The target was the ribonuclease P protein component from an Acidobacteriota bacterium.

Target sequence: MSSRSATNAAANDPCSPSSEPSQAFPKSRRLLRRADFQRVYDGGTKIVGPFFLLFVRRREEEGPCRIGLTASRKVGKAVIRNRAKRLVREAVRRHWDSTPDNCDCIVHFRARVREATFAAIEQTLLETLRRARATLKEA

Starting minibinder: QEPDDDQDGGGAGTAEGRLQEREFDVIMEAADETYAAEQRVAAEAARASRRRARRLRRRLRRWKRRLWARVQRRMEELRRQQ

Modelled complex:
Amino acid sequence: MSSRSATNAAANDPCSPSSEPSQAFPKSRRLLRRADFQRVYDGGTKIVGPFFLLFVRRREEEGPCRIGLTASRKVGKAVIRNRAKRLVREAVRRHWDSTPDNCDCIVHFRARVREATFAAIEQTLLETLRRARATLKEA
Amino acid sequence: QEPDDDQDGGGAGTAEGRLQEREFDVIMEAADETYAAEQRVAAEAARASRRRARRLRRRLRRWKRRLWARVQRRMEELRRQQ
């Protein structure tokens, strides 16, 4: 499944081979620029899960959450890092409603992510997002 | 400026421009320490009285704030050194 894309309506899990393009992780929802990453790392709330940590920072621009993905070489070779990113993108696609509006987030992978199933990654995402929303309300 | 090199939509650049490897290392070590502490406190709090559990979580929050403040200072230092 080299052309794998995320799906909204997979029959079972997000591993469905042919997903609809409207549910991809579009560039408008991605954090891509170095300055944006640095801003989130510098002042963001840090929430640590078993397979990645989530940095979350409120931004001035209104709009949906933007999410950046970061994997160091300690996570593994490029194939392993790209696989982890695809799994998180699929989890995010299935759970956009759980992401905080008006925020920028970074998913910063821990080395253990190479051992994670999709279900474990999905659970980690939901839990860290829940904790992030709780922290943002307290502010 | 450079997009994340491991994202499929990031263009031709690499992730090296976002953070130095030493910056990644600092974050990874702190994340490992944070996760271990959170797991230990969660297990202990689950077996504790309500009052003791609150105390454990408060101590954990303070410890996390100090750890991540130190991480931020280290990140700033690494950025100045390039």

All structures and binding outcomes here were computed predictions, with nothing measured.

Round 1 made the edits D8Y, D32W and Q72Y in the starting binder, the first reference. Its Asp8 had grazed target Arg30, Asp32 had formed a salt bridge with Arg110, and Gln72 had rested against Asp42. The modelled interaction got weaker, and the edits were dropped. No reliable pose emerged; lost charge pairing or added bulk could have been responsible.

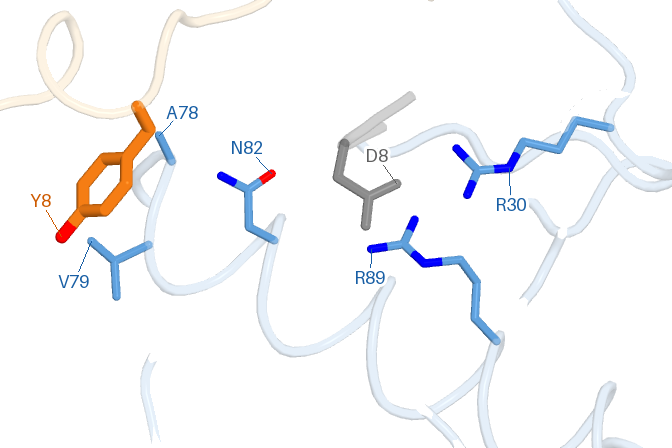
D8Y overlaid on the reference pose near target Arg30 and Arg89, with the old side chain gray, the new one orange and target residues blue. In every panel, a dashed line is a polar contact in that particular model; the discussion ignores those that don't recur across predictions.

Round 2 combined M28N, A31W and D32Q in the binder's first helix. Met28 had touched target Arg110 and Ala111, Ala31 had met Leu53, and Asp32 had paired with Arg110. Predicted binding weakened, so the reference stayed. The binder's placement was uncertain, perhaps because tryptophan crowded a tight spot or a salt bridge was removed.

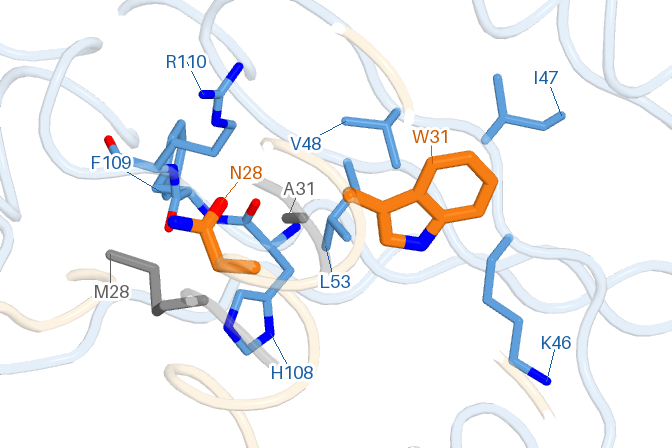
M28N and A31W overlaid on the reference pose near target Leu53 and Arg110.

Round 3 put D5G and D6E in the binder's N-terminal loop. Asp5 had brushed target Lys85, while Asp6 had a salt bridge to Arg81 and a backbone hydrogen bond to Lys85. The modelled interaction got stronger, and this became the reference. The pose shifted, leaving Gly5 just touching target Leu32 and Glu6 just touching Arg89. Such faint contacts did not explain the gain.

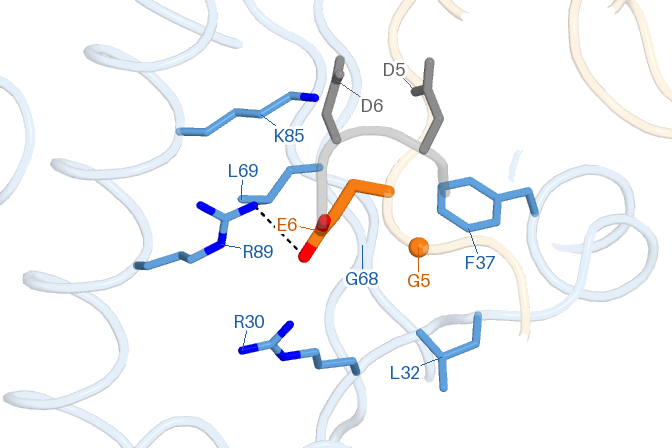
D5G and D6E near target Leu32, Lys85 and Arg89, with the old binder overlaid on the new pose.

Round 4 tried R79Q in the second helix, where Arg79 had lain against target Gln38 and formed a salt bridge with Asp42. The modelled interaction became much weaker, and the edit was discarded. No dependable pose remained, but neutral glutamine cannot form that bridge, suggesting that the charge pair mattered.

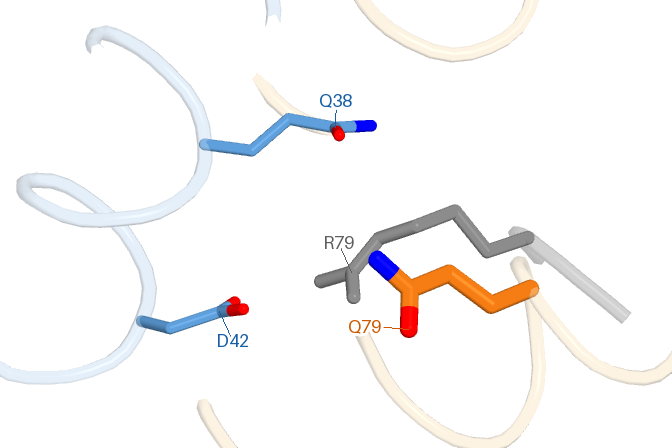
R79Q beside target Gln38 and Asp42.

In round 5, A31Y replaced the alanine facing target Leu53. Predicted binding fell sharply, and Ala31 stayed. The variant could not be placed reliably. As with the earlier tryptophan, an aromatic ring probably needed more room than this site offered.

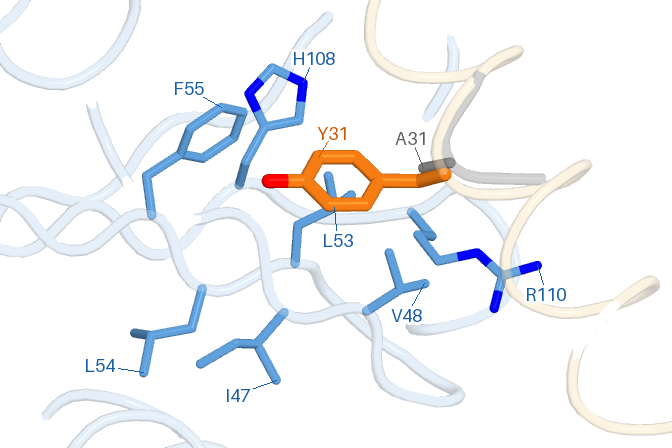
A31Y overlaid on the reference pose near target Val48, Leu53 and Phe55.

Round 6 brought F24T, D25E and M28R to the first helix. Phe24 had covered target Thr70, Ala71, Ser72 and His108, Asp25 had paired with Lys74, and Met28 had touched Arg110. A far weaker modelled interaction left the reference unchanged. There was no trustworthy pose; losing the ring and putting a positive charge beside target Arg110 were both plausible causes.

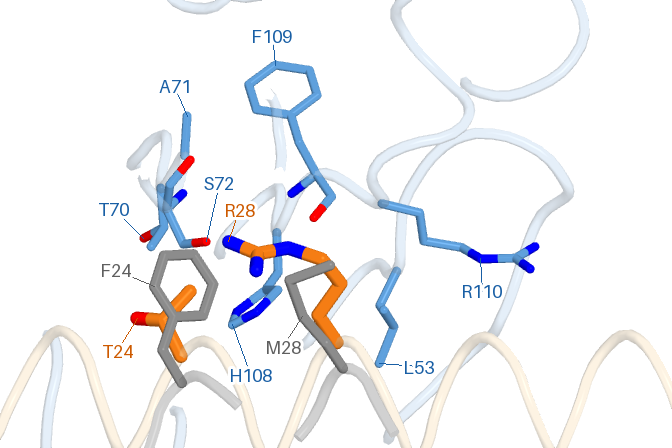
F24T and M28R overlaid on the reference pose near target Thr70, His108 and Arg110.

Round 7 paired E21K with I27N. Binder Glu21 had leaned on target Arg73, and Ile27 had nestled among Tyr41, Phe55 and His108. The predicted interaction weakened greatly, and neither edit was kept. The pose was unresolved. Lysine may have repelled the arginine, while polar asparagine may have suited the aromatic patch poorly.

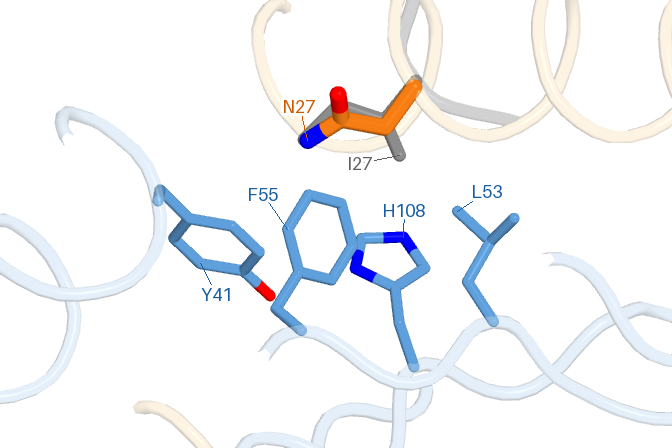
I27N among target Tyr41, Phe55 and His108.

Round 8 tested E6Q on the loop glutamate that had grazed target Arg89. The modelled interaction was about as strong as before, and the reference kept Glu6. The pose moved and Gln6 found no lasting partner, so the charge here seemed to contribute little.

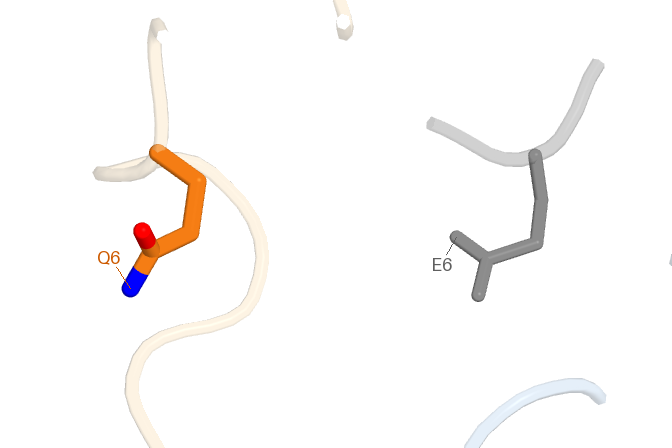
E6Q, with the old binder overlaid on the new pose.

In round 9, R18E reversed the charge of a first-helix residue lying against target Arg34. Predicted binding got weaker, so Arg18 remained. No reliable pose was available to explain this, and charge alone would have suggested the opposite.

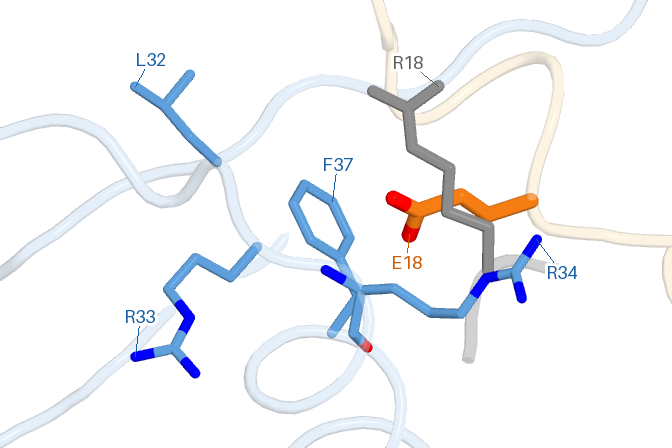
R18E near target Arg33, Arg34 and Phe37.

Round 10 combined R18E with F24Y and W68Y. Arg18 had contacted target Arg34, Phe24 the stretch from Thr70 to Ser72 plus His108, and second-helix Trp68 both Lys46 and Leu53. The modelled interaction was much weaker, and all three were rejected. The pose was uncertain. The loss exceeded that from R18E alone, hinting that at least one tyrosine fitted poorly.

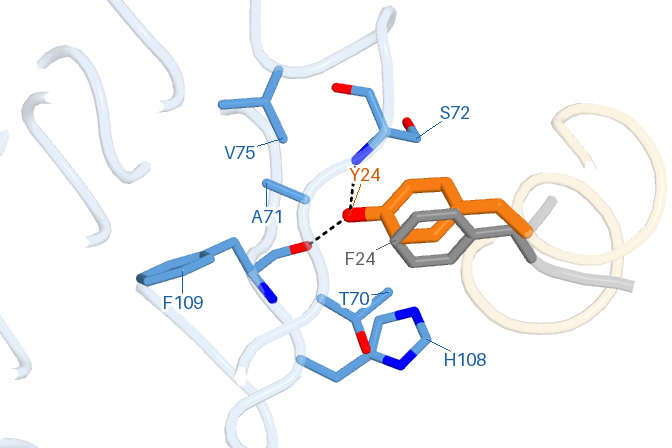
F24Y near target Thr70, Ser72 and His108.

Round 11 introduced E6D, D8N and G17A. Glu6 had lightly touched target Arg89, Asp8 had formed salt bridges with Arg81 and Lys85, and Gly17 had skimmed Arg34. The reference held, as the predicted interaction weakened. Neutralizing Asp8 was a plausible cause, though the edits were not separated and no clear pose emerged.

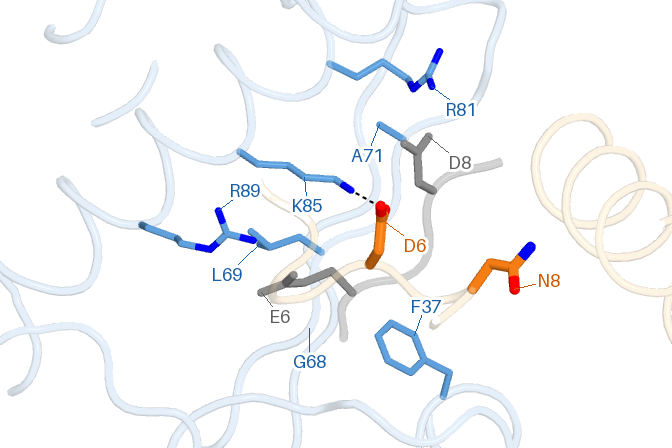
E6D and D8N near target Arg81, Lys85 and Arg89.

Round 12 made only G17E, at the first-helix glycine just reaching target Arg34. Modelled binding dropped steeply, and glycine was retained. The binder had no settled placement. Considering the alanine variant too, this position may have lacked room for a side chain, even an acid near an arginine.

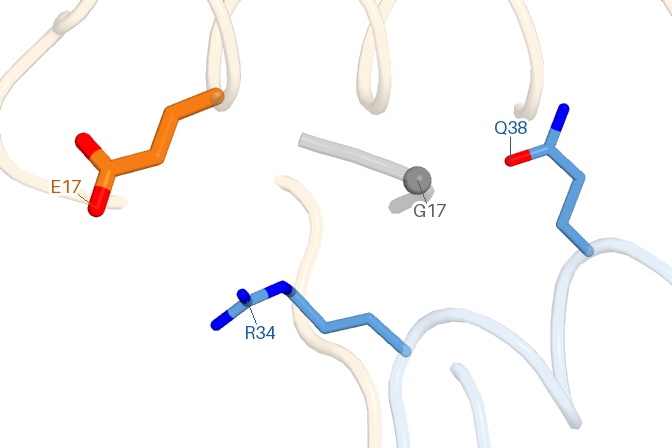
G17E overlaid on the reference pose near target Arg34 and Gln38.

Round 13 tried Q7L in the loop, where Gln7 had made glancing contact with target Lys85. The modelled interaction became much stronger, giving a new reference. Leu7 sat against target Phe37, and covering that aromatic surface with a nonpolar side chain probably anchored the loop.

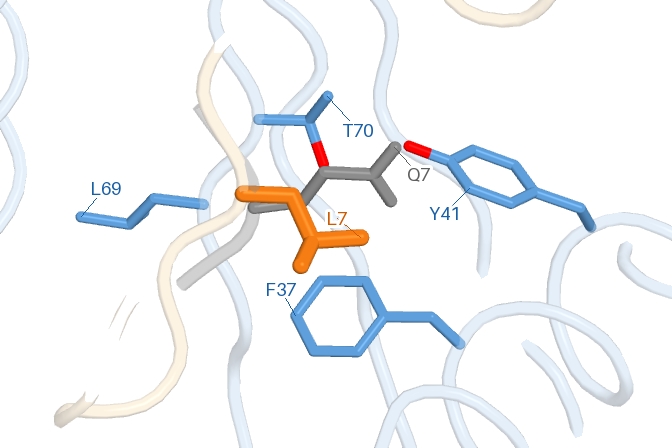
Q7L near target Phe37, Tyr41 and Leu69.

Round 14 joined D4E with Y35A. Loop residue Asp4 had lacked a steady partner, whereas first-helix Tyr35 had spanned target Val48, Gly49, Pro50 and Arg110. Predicted binding was far weaker, and both edits were dropped. No pose could be trusted, but removing the broad tyrosine contact seemed the likelier cause.

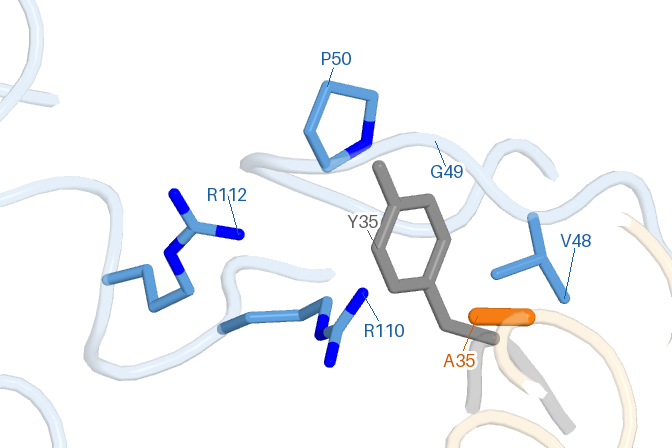
Y35A beside target Val48, Pro50 and Arg110.

Round 15 applied P3G, E6T and E23Q. Pro3 had made no stable contact, while Glu6 and Glu23 had formed salt bridges with target Arg89 and Arg34, respectively. The modelled interaction strengthened, and all three entered the reference. Gly3 made a backbone hydrogen bond to target Arg30, Thr6 lay against Leu69 and Lys85, and Gln23 had no steady partner. Binder Asp4 gained a salt bridge to Arg89, while Trp68 lost contact with target Phe55. A better-seated loop may have outweighed the losses.

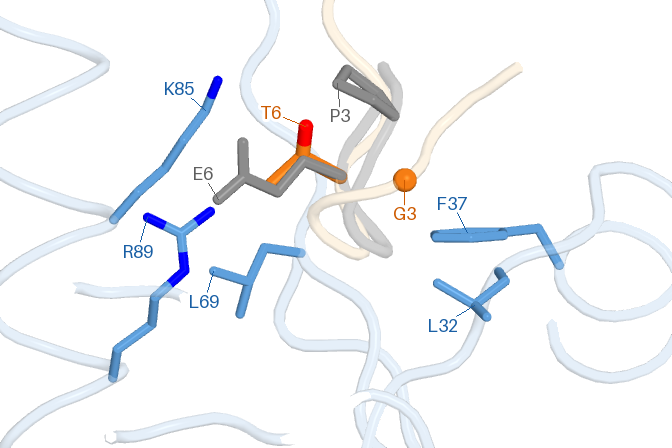
P3G and E6T with target Leu69, Lys85 and Arg89.

Round 16 tested D8Y and Y35K. Asp8 had paired with target Lys85, and Tyr35 had covered Val48 through Pro50 and Arg110. The result was a much weaker predicted interaction, and neither edit survived. Placement was unreliable; the lost acid, the lost ring or a lysine near target Arg110 could each have hurt.

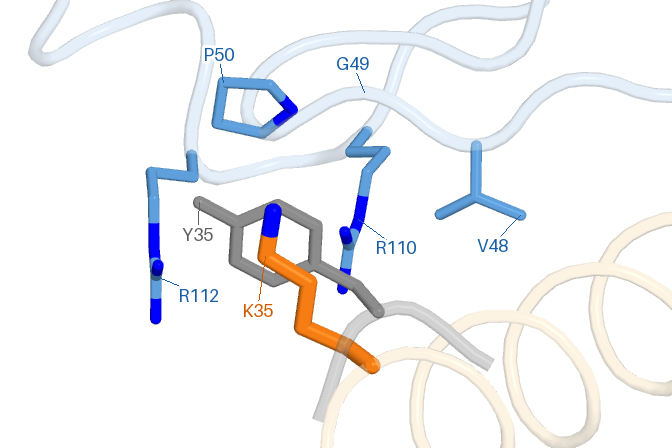
Y35K near target Val48, Pro50 and Arg110.

Round 17 made G5S, E16A and E21M. Gly5 had shared a backbone hydrogen bond with target Leu69, Glu16 had paired with Arg34, and Glu21 had hydrogen-bonded to Ser72 and the backbone of Arg73. Modelled binding weakened, leaving the reference in place. Ser5 now touched target Arg30, Ala16 had no steady contact, and Met21 kept only the packing against Arg73. The lost polar contacts together probably accounted for the decline.

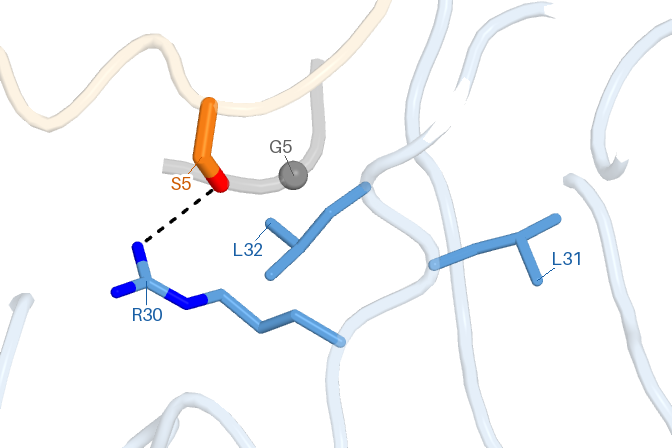
G5S near target Arg30, Leu31 and Leu32.

Round 18 combined A12L, Q20L and D25N. Ala12 and Gln20 had grazed target Arg73 and Arg34, respectively, and Asp25 had formed a salt bridge with Lys74. The modelled interaction got stronger, and the edits were kept. Neither leucine made steady contact, but Asn25 hydrogen-bonded to target Ser72 while still touching Lys74, and binder Glu21 gained packing against Ser72. A better fit around that serine may have helped, although no edit was tested alone.

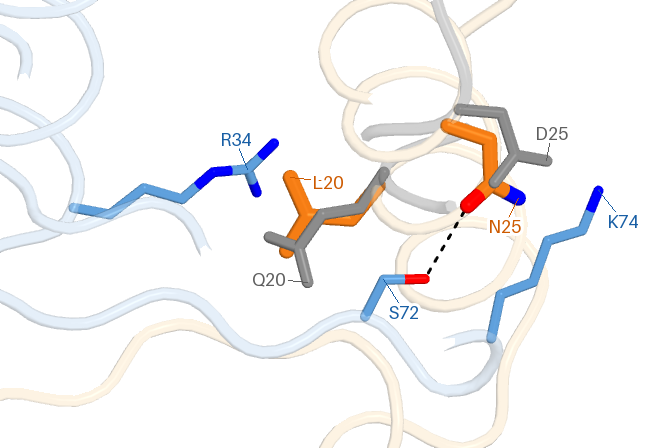
Q20L and D25N with target Arg34, Ser72 and Lys74.

This design was the best overall, with far stronger predicted binding than the start and a confidently modelled interface. It carried P3G, D5G, E6T (originally Asp6), Q7L, A12L, Q20L, E23Q and D25N.

Final sequence: QEGDGTLDGGGLGTAEGRLLERQFNVIMEAADETYAAEQRVAAEAARASRRRARRLRRRLRRWKRRLWARVQRRMEELRRQQ

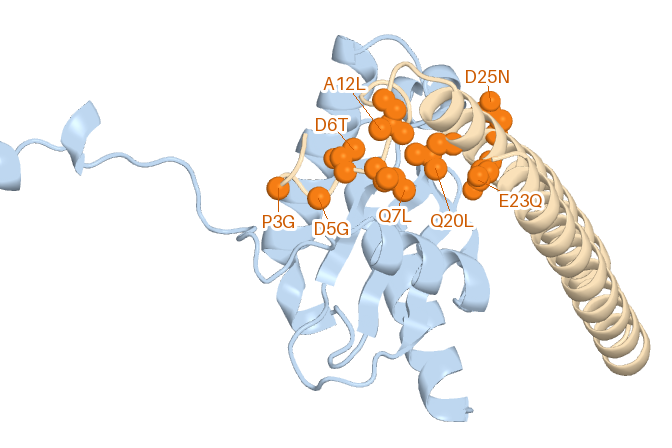
The final complex, with the target pale blue, the binder pale orange and side chains that differ from the start as orange spheres.

The predictions favored a binder with a nonpolar face on its first helix: Phe24 against target Thr70, Ser72 and His108, Ile27 in the patch around Tyr41 and Phe55, a small Ala31 against Val48 and Leu53, and an aromatic Tyr35 across Val48 to Pro50. Binder Trp68 extended that face from the second helix. In the loop, they favored a hydrophobic Leu7 on target Phe37, with the backbones of Gly5 and Leu7 hydrogen-bonded to target Leu69.

Around this core, the favored design placed acids at binder positions 4, 16, 32 and 38 opposite target Arg89, Arg34, Arg110 and Arg131, a positive Arg79 opposite Asp42, and hydrogen-bonding side chains at 21 and 25 beside Ser72. The predictions disfavored bulk at binder position 31, neutralizing Arg79 and, on evidence from combined edits, removing the nonpolar side chains at 24, 27 or 35. They also argued against adding acids merely because the target was basic, since glutamate at either 17 or 18 weakened the modelled interaction.